Mutating a nanobody against Colicin-D

The nanobody in this tutorial covers a patch of Colicin-D from Serratia rubidaea where strands lie beside the end of a helix and the loop that follows it. The patch offers aromatic and aliphatic side chains to pack against, along with polar side chains and exposed backbone for hydrogen bonds. All structures and binding changes described here are computed by a structure prediction model, and none is measured.

The target sequence is: MSNERNGGDQPGNELGWYAYPGDSQNAERELGKRLDKKFKHAAEFGIADTQKNHAALIKFRDAVTAHLTDRDTIKWGTYLPIKDSTVFFNTKTKNVVVLSGDNHFVSGWRLQEGTQQYKKCIEQGILG

The starting binder is: EVQLVESGGGLVQAGGSLRLSCVASGIISSNRRVAWYRQPPGNERDWVATIYDDGTLYADSVKGRFTVSRDNAKNTLYLQMNSLEPEDTATYYCWDKNSNIWGQGTLVTVSS

Computed backbone of the complex, before any changes:
């Protein structure tokens, strides 16, 4: 399995959107921490679980992965707080997932139509 | 340094079609975020569509009728407008996000 993201990279035995060459255990642990911190957004990705536990975090990880691989998800802009980040916007759900320049999960949420955040993101590719 | 020139505007009957061009000159950045906006007479500028990398998003009012395309060899962005309605009457502008430069606009008038 390639350990670097390069356009055509395939997921390993966990998630295919982290950038730690040769260290999938460390990358999975760091992803888990980030998902844990952002679990408040899990419901927006269809996760009904109200208690944050390992099973719920797995569901959230899988939902983020499904978002990133969905045919309606496009690379659409940059997240201002994180230099060289990429916004992955789904045109059907209106969810975004943000990856850092090293392809680490930063966050994800549903953009609220009618807000300035939504308008700037859609019109100009600027999220923040 | 970047300059944008729109062309292709004119008078067209409702139901007709028109293709606008936006030609860029100067230093062309990596063809990232370029957009079409329009300003109806006496109104504020409205967003029409944005092309970014491989994706394009459209305002709901034009989705299905307008198509953005790009010819990188000519440094030109196109707006194909089909099924035109009188409400599409406006001056159309292209905008380059990287340089924050606007073109001077091209007028489209759709008669009923």
């Amino acid at each position: 399995m390639s350990n670097e993201r390069n356009g055509g990279d395939q997921p390993g035995n966990e998630l295919g959107w982290y950038a730690y060459p040769g260290d999938s255990q460390n990358a999975e642990r760091e992803l888990g921490k980030r998902l844990d911190k952002k679990f408040k957004h899990a419901a927006e990705f269809g996760i009904a679980d109200t208690q944050k536990n390992h099973a719920a975090l797995i569901k959230f990880r899988d939902a983020v992965t499904a978002h990133l691989t969905d045919r309606d998800t496009i690379k659409w802009g940059t997240y201002l707080p994180i230099k060289d980040s990429t916004v992955f916007f789904n045109t059907k759900t209106k969810n975004v997932v943000v990856l850092s320049g090293d392809n680490h999960f930063v966050s994800g949420w549903r953009l609220q139509e009618g807000t300035q955040q939504y308008k700037k993101c859609i019109e100009q590719g600027i999220l923040g | 340094e970047v300059q944008l020139v729109e062309s292709g505007g004119g008078l067209v009957q409702a139901g007709g079609s028109l293709r606008l061009s936006c030609v860029a000159s100067g230093i062309i950045s990596s063809n990232r975020r370029v957009a079409w906006y329009r300003q109806p007479p006496g109104n504020e500028r409205d967003w029409v569509a944005t092309i970014y990398d491989d994706g394009t998003l459209y305002a709901d009012s034009v989705k299905g009728r307008f198509t953005v395309s790009r010819d990188n060899a000519k440094n030109t962005l196109y707006l194909q407008m089909n099924s035109l309605e009188p409400e599409d009457t406006a001056t159309y502008y292209c905008w380059d996000k990287n340089s924050n430069i606007w073109g001077q606009g091209t007028l489209v008038t759709v008669s009923s």

In the starting model, the binder's CDR2 lies across the strands and helix. Its Tyr52 rests on target Lys75, Trp76 and Gly77, and its Leu57 sits among target Ile74, Trp76, Phe89 and Ile122. Its Thr50 touches target Trp76 and Glu123 and hydrogen bonds to the Glu123 backbone. From the binder's framework, Tyr37 hydrogen bonds to target Glu123, and Trp47 leans on target Ile122 and Glu123. In CDR3, Trp95 meets target Gln124 and Lys97 meets target Ile126.

Each round mutates the best binder so far, called the template, and compares the variant with it.

Round 1 changes leucine 57 to isoleucine, and the variant is predicted to bind the target less tightly than the template. Leucine fits among target Ile74, Trp76, Phe89 and Ile122, whereas the isoleucine variant cannot be placed reliably. The two side chains have the same size and similar hydrophobicity, but isoleucine branches next to the backbone, which suggests that shape matters in this hydrophobic cluster. The template keeps leucine.

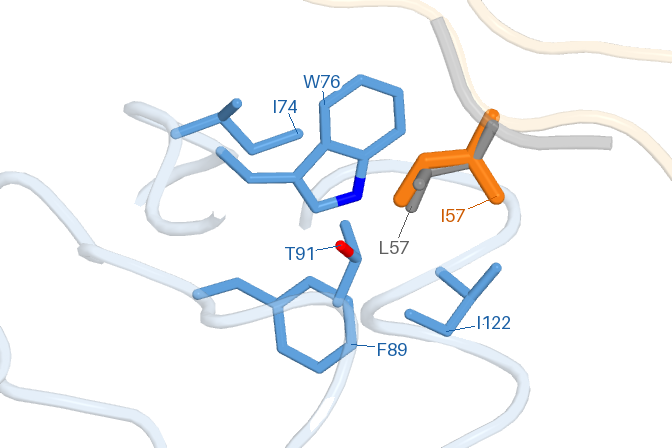
Leucine 57 to isoleucine, with the old side chain in gray, the new one in orange, and target Ile74, Trp76, Phe89, Thr91 and Ile122 in blue. Each close-up shows one of several predicted models, with close polar atoms joined by dashes; the text goes by what most predictions agree on, which may be fewer bonds.

In round 2, the double substitution of threonine 50 to histidine and leucine 57 to methionine sharply reduces predicted affinity. In the template, these CDR2 residues supply a hydrogen bond to the backbone of target Glu123 and packing around target Trp76. The variant has no dependable pose from which to read new contacts. Histidine may be too bulky, or methionine too flexible, but the pair does not separate their effects. Both are dropped.

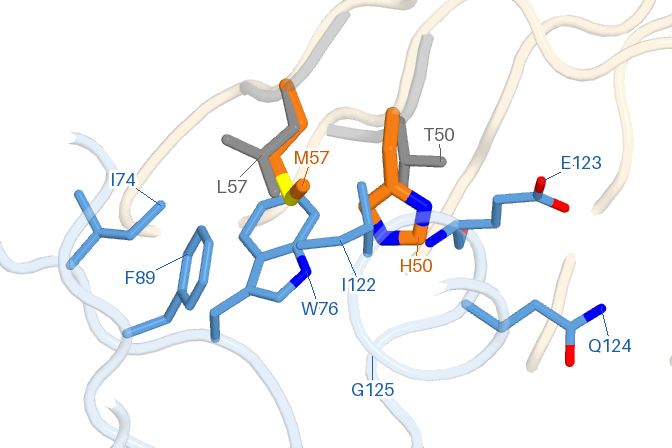
Threonine 50 to histidine and leucine 57 to methionine, near target Ile74, Trp76, Phe89, Ile122 and Glu123.

When round 3 introduces threonine 56 to methionine into CDR2, modelled binding is greatly weakened. The threonine only grazes target Trp76, yet without it the model finds no convincing way to dock the binder. The contacts do not explain so large a loss, although the threonine may help shape the segment that carries binder Leu57. The template is unchanged.

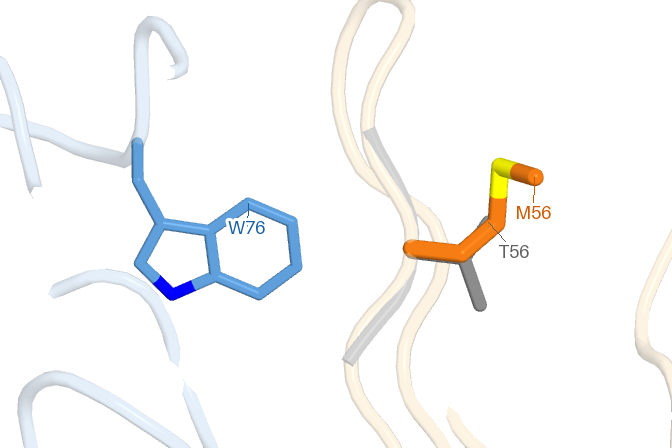
Threonine 56 to methionine, beside target Trp76.

Round 4 combines isoleucine 51 to threonine with glycine 55 to arginine, both in CDR2, and the pair is a predicted gain for binding. Position 51 makes only glancing contact with target Trp76 before and after. At position 55, glycine hardly reaches that tryptophan, while arginine lies against both it and target Ile74. The long aliphatic stem of arginine plausibly covers hydrophobic surface that glycine leaves open. However, the binder also shifts on the target, and neither mutation is tested alone. Both enter the template.

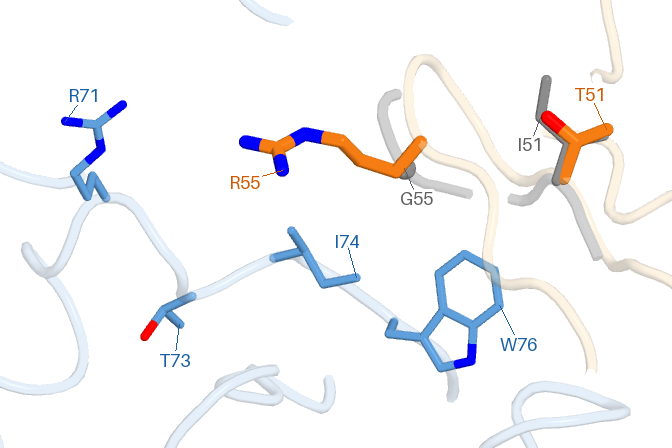
Isoleucine 51 to threonine and glycine 55 to arginine, with target Arg71, Thr73, Ile74 and Trp76.

Round 5 evaluates tyrosine 52 to tryptophan. This binder is expected to bind much more weakly than the template. The tyrosine now lies along target Lys75 and Trp76, and the tryptophan variant yields no trustworthy complex. Being aromatic is apparently not enough here, perhaps because the larger double ring does not fit against the strand. Tyrosine stays.

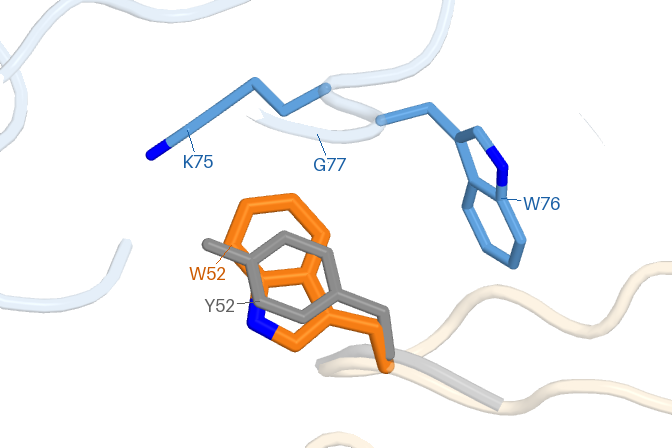
Tyrosine 52 to tryptophan, with target Lys75, Trp76 and Gly77.

The round 6 variant, leucine 57 to phenylalanine, shows a large loss in computed affinity. Leucine's contacts with target Ile74, Trp76, Phe89 and Ile122 give way to an uncertain placement of the binder. An aromatic ring might seem a natural partner for this cluster, but it is larger and flatter than leucine and probably cannot occupy the same space. The mutation is discarded.

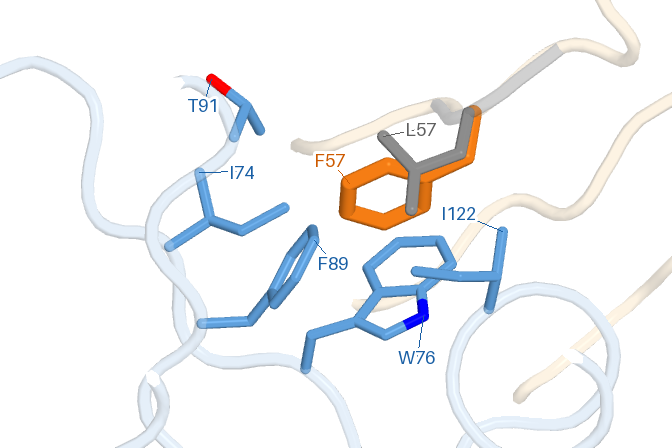
Leucine 57 to phenylalanine, among target Ile74, Trp76, Phe89, Thr91 and Ile122.

Round 7 changes asparagine 31 to glycine in CDR1, and by prediction the variant should bind about as well as the template. Neither residue has a lasting contact with the target, so removing the side chain seems to cost the interface nothing. With no gain, the template keeps asparagine.

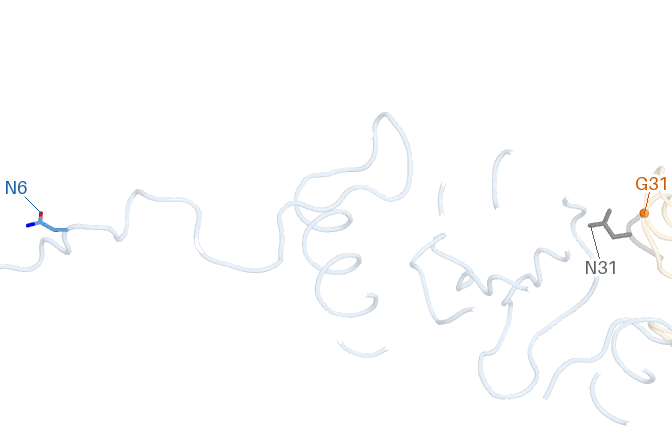
Asparagine 31 to glycine, with target Asn6.

In round 8, the substitutions arginine 32 to leucine and lysine 97 to glutamine are together neutral for predicted affinity. Position 32, in CDR1, holds no steady contact in either form. In CDR3, lysine's packing against target Ile126 is replaced by a hydrogen bond from glutamine to the backbone of target Gln124. Binder Tyr52 also loses its contact with target Lys75. These changes may roughly cancel, and neither mutation is kept.

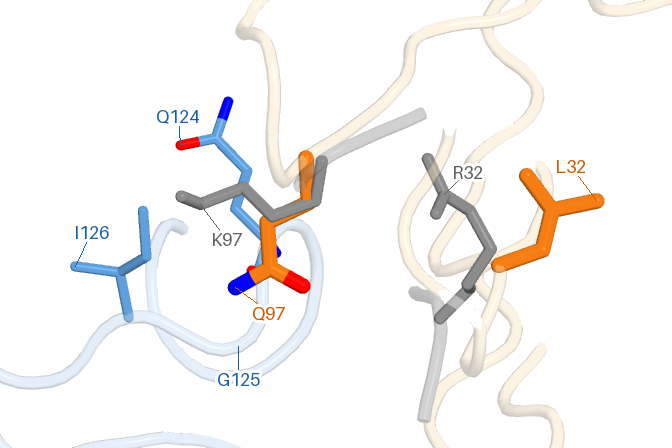
Arginine 32 to leucine and lysine 97 to glutamine, with target Gln124, Gly125 and Ile126.

When round 9 introduces arginine 33 to glutamine into CDR1, modelled binding is improved. Arginine hydrogen bonds to target Thr78, while glutamine only brushes target Trp76, Gly77, Gln124 and Gly125. Locally that looks like a poor trade, but new hydrogen bonds appear elsewhere, from binder Tyr37 to target Gln124 and from binder Lys97 to the backbone of target Gly125. The shorter, uncharged side chain may let the binder settle against the end of the helix, a reason to inspect the whole interface after a mutation. Gln33 joins the template.

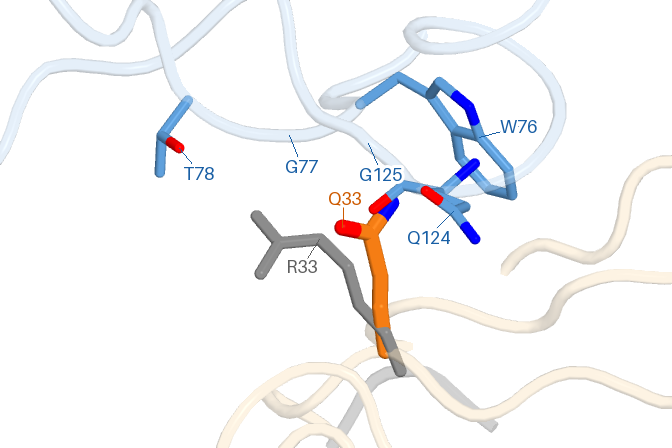
Arginine 33 to glutamine, with target Trp76, Gly77, Thr78, Gln124 and Gly125.

Round 10 pairs threonine 50 to tryptophan with tyrosine 52 to arginine, and the combination is a large predicted loss for binding. The original residues together contact target Lys75, Trp76 and Glu123, and the model cannot position the variant with any certainty. Tryptophan may crowd the space that threonine fills, and arginine may be a poor stand-in for an aromatic ring. Either could be responsible, and neither is carried forward.

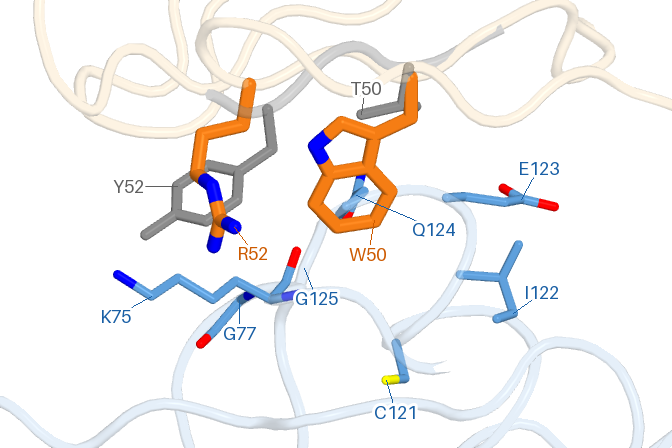
Threonine 50 to tryptophan and tyrosine 52 to arginine, near target Lys75, Gly77, Ile122, Glu123 and Gln124.

Round 11 evaluates aspartate 53 to glutamate in CDR2. This binder is expected to bind about as strongly as the template. Aspartate has no stable partner on the target, whereas the longer glutamate forms a salt bridge with target Lys75. Such bridges often bring little at a protein surface, since both charges give up water and freedom of motion, and that may be the case here. Aspartate remains.

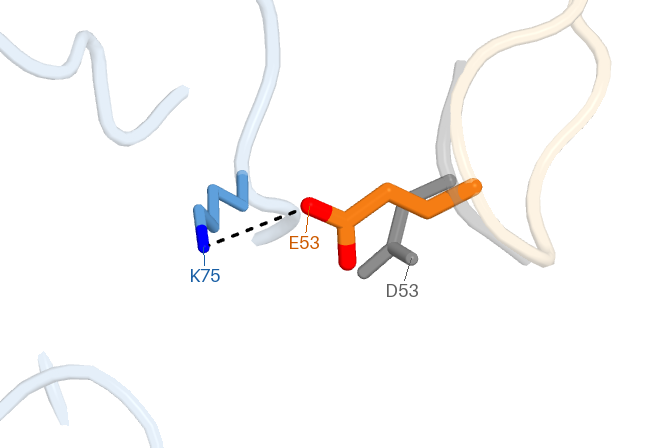
Aspartate 53 to glutamate, with target Lys75.

The round 12 variant, leucine 57 to glycine, shows a steep drop in computed affinity. In this template leucine nestles against target Ile74, Trp76 and Ile122, and the glycine variant has no well-defined binding mode. Removing the side chain probably leaves the hydrophobic cluster uncovered and may also loosen the CDR2 backbone. The template stands.

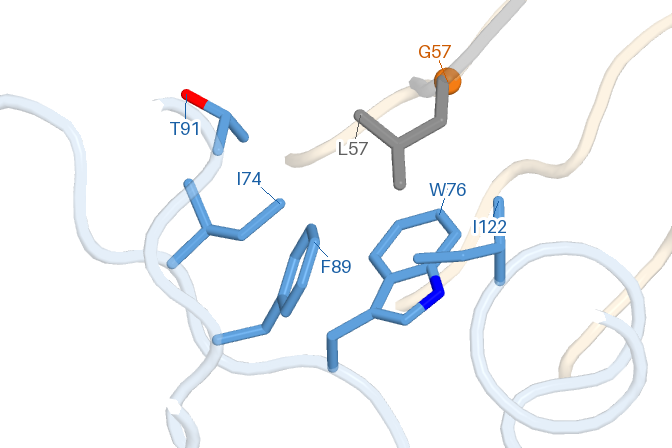
Leucine 57 to glycine, with target Ile74, Trp76, Phe89, Thr91 and Ile122.

Round 13 changes leucine 57 to methionine on its own, and the variant is predicted to bind far less tightly than the template. No reliable arrangement replaces leucine's packing with target Ile74, Trp76 and Ile122. Methionine, earlier paired with a second mutation, is thus enough to do damage in this template. It is hydrophobic and close to leucine in size, so the likely requirement is leucine's particular branched shape. Leucine is retained.

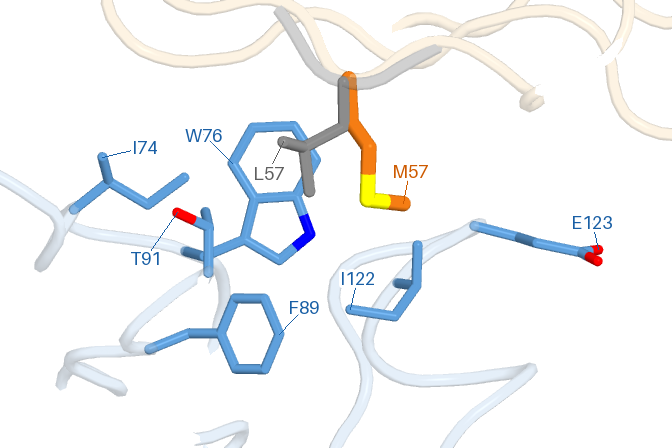
Leucine 57 to methionine, with target Ile74, Trp76, Phe89, Ile122 and Glu123.

In round 14, the threonine 50 to aspartate substitution greatly reduces predicted affinity. Threonine sits against target Trp76 and Glu123 and bonds to the latter's backbone, while the aspartate variant's position is unresolved. Aspartate lacks threonine's methyl group and hydroxyl donor, and it would put a negative charge near that glutamate. Small size alone therefore seems insufficient here. The mutation is rejected.

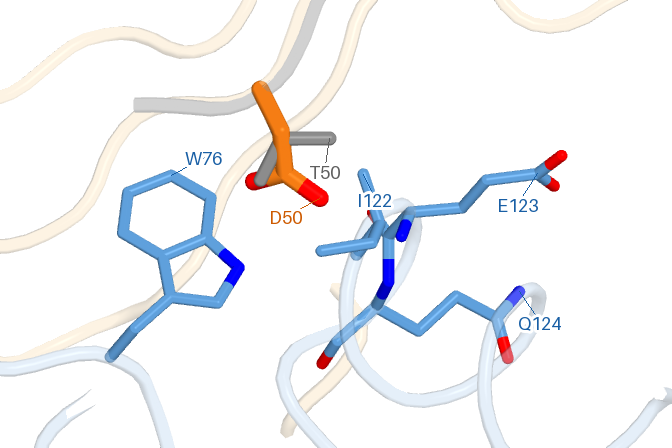
Threonine 50 to aspartate, with target Trp76, Ile122, Glu123 and Gln124.

When round 15 introduces arginine 55 to asparagine and lysine 97 to arginine, modelled binding is strengthened. Binder Arg55 by now rests only on target Ile74, and asparagine touches both Ile74 and Trp76. Binder Arg97 keeps lysine's contact with target Ile126 and its bond to the Gly125 backbone, and adds hydrogen bonds to target Thr78 and the Gln124 backbone. Binder Tyr52 also regains contact with target Gly77. Arginine's guanidinium group can donate hydrogen bonds in several directions, which would suit this exposed backbone, but the credit belongs to the pair. Both enter the template.

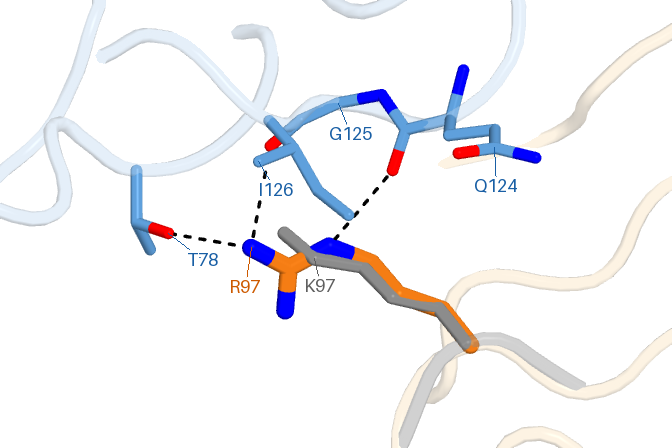
Lysine 97 to arginine, with target Thr78, Gln124, Gly125 and Ile126.

In round 16, isoleucine 28 to threonine is a predicted gain for binding. This CDR1 position has no persistent contact with the target before or after, so the contacts do not explain the result. An indirect effect on the loop's conformation is possible. Thr28 is carried forward.

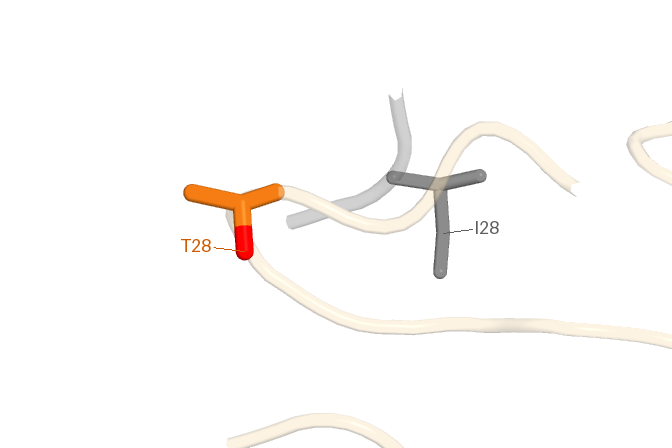
Isoleucine 28 to threonine, with no target residue close enough to be drawn.

Round 17 evaluates asparagine 55 to isoleucine with leucine 57 to tryptophan. This binder is expected to bind far more weakly than the template. In the current model, binder Asn55 touches target Ile74 and Trp76 and hydrogen bonds to the Lys75 backbone. Binder Leu57 contacts target Ile74, Trp76, Phe89 and Ile122, along with Met1 and Asn3. The variant gives no credible docked structure. An isoleucine side chain cannot make asparagine's hydrogen bond, and tryptophan is probably too large for leucine's place, though their shares of the loss are unknown. Both are dropped.

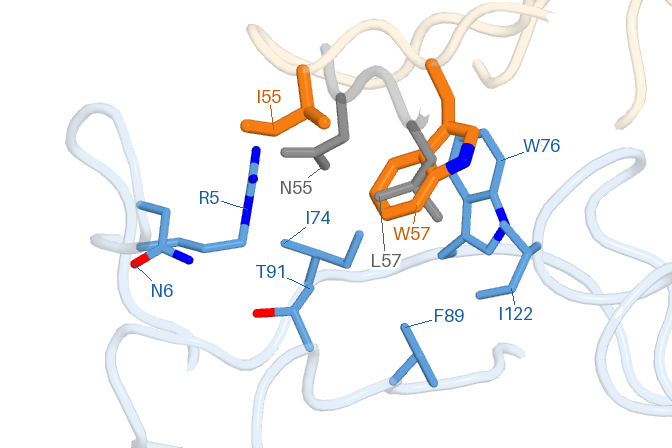
Asparagine 55 to isoleucine and leucine 57 to tryptophan, near target Arg5, Asn6, Ile74, Trp76, Phe89 and Ile122.

The round 18 variant, alanine 35 to serine in CDR1, shows essentially no change in computed affinity. Alanine scarcely touches target Glu123, and serine's hydroxyl forms a hydrogen bond to that residue's backbone. Meanwhile, binder Tyr37 loses its packing against the same glutamate, which may offset the new bond. The template keeps alanine.

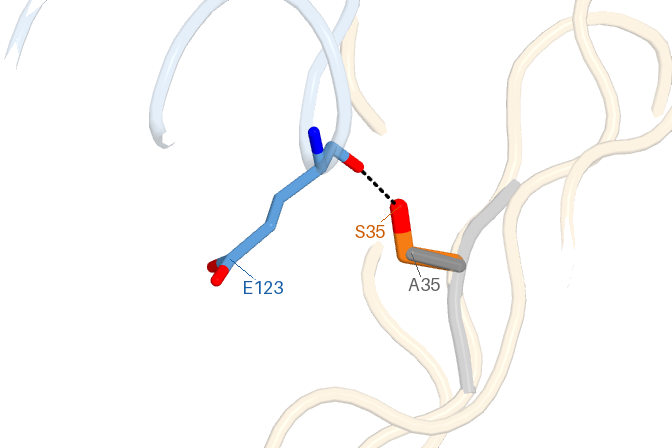
Alanine 35 to serine, with target Glu123.

The best design overall is the template that emerges from round 16: EVQLVESGGGLVQAGGSLRLSCVASGITSSNRQVAWYRQPPGNERDWVATTYDDNTLYADSVKGRFTVSRDNAKNTLYLQMNSLEPEDTATYYCWDRNSNIWGQGTLVTVSS

It differs from the start by isoleucine 28 to threonine, arginine 33 to glutamine, isoleucine 51 to threonine, glycine 55 to asparagine and lysine 97 to arginine. Its predicted binding is far better than that of the starting binder, and its interface is modelled with confidence. The target's N-terminus also takes part: binder Thr56 and Tyr58 meet target Glu4, binder Asp60 bonds to the backbone of target Met1, and binder Lys63 touches target Ser2.

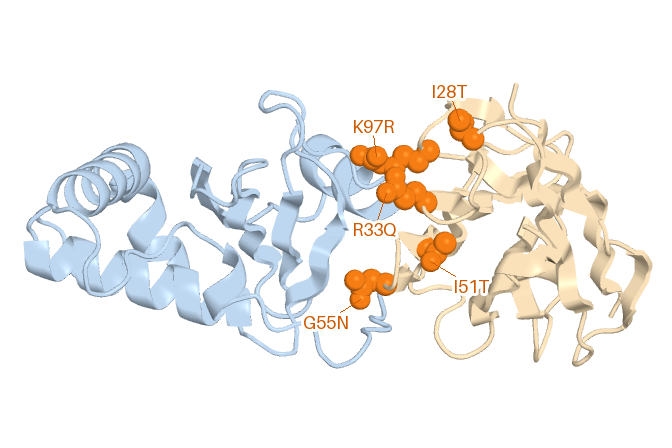
The whole final complex, with the target in pale blue, the binder in pale orange, and the side chains that differ from the start as orange spheres.

The predictions favor a binder whose CDR2 closely fits the surface around target Trp76. That means leucine at binder position 57 for the hydrophobic cluster, threonine at 50 for the backbone of target Glu123, tyrosine at 52 along the strand, and threonine at 56. Binder Tyr37, Trp47 and Trp95 add aromatic contacts with the target's helix, although no round tests them. Around this core, the predictions favor asparagine at binder position 55, reaching target Ile74 and Trp76, together with arginine at 97, donating hydrogen bonds to target Thr78 and the backbone of Gln124 and Gly125. They also prefer glutamine to arginine at binder position 33 and, for unclear reasons, threonine to isoleucine at 28.

On the binder, the predictions argue against replacing Leu57 even with a similar hydrophobic residue, putting a negative charge at 50, enlarging the ring at 52, or placing methionine at 56. Bulky residues at 50 are also suspect, though they appear only in paired mutations. An added salt bridge at 53 or hydrogen bond at 35 brings no predicted benefit, so a new polar contact is best judged by how the whole interface responds.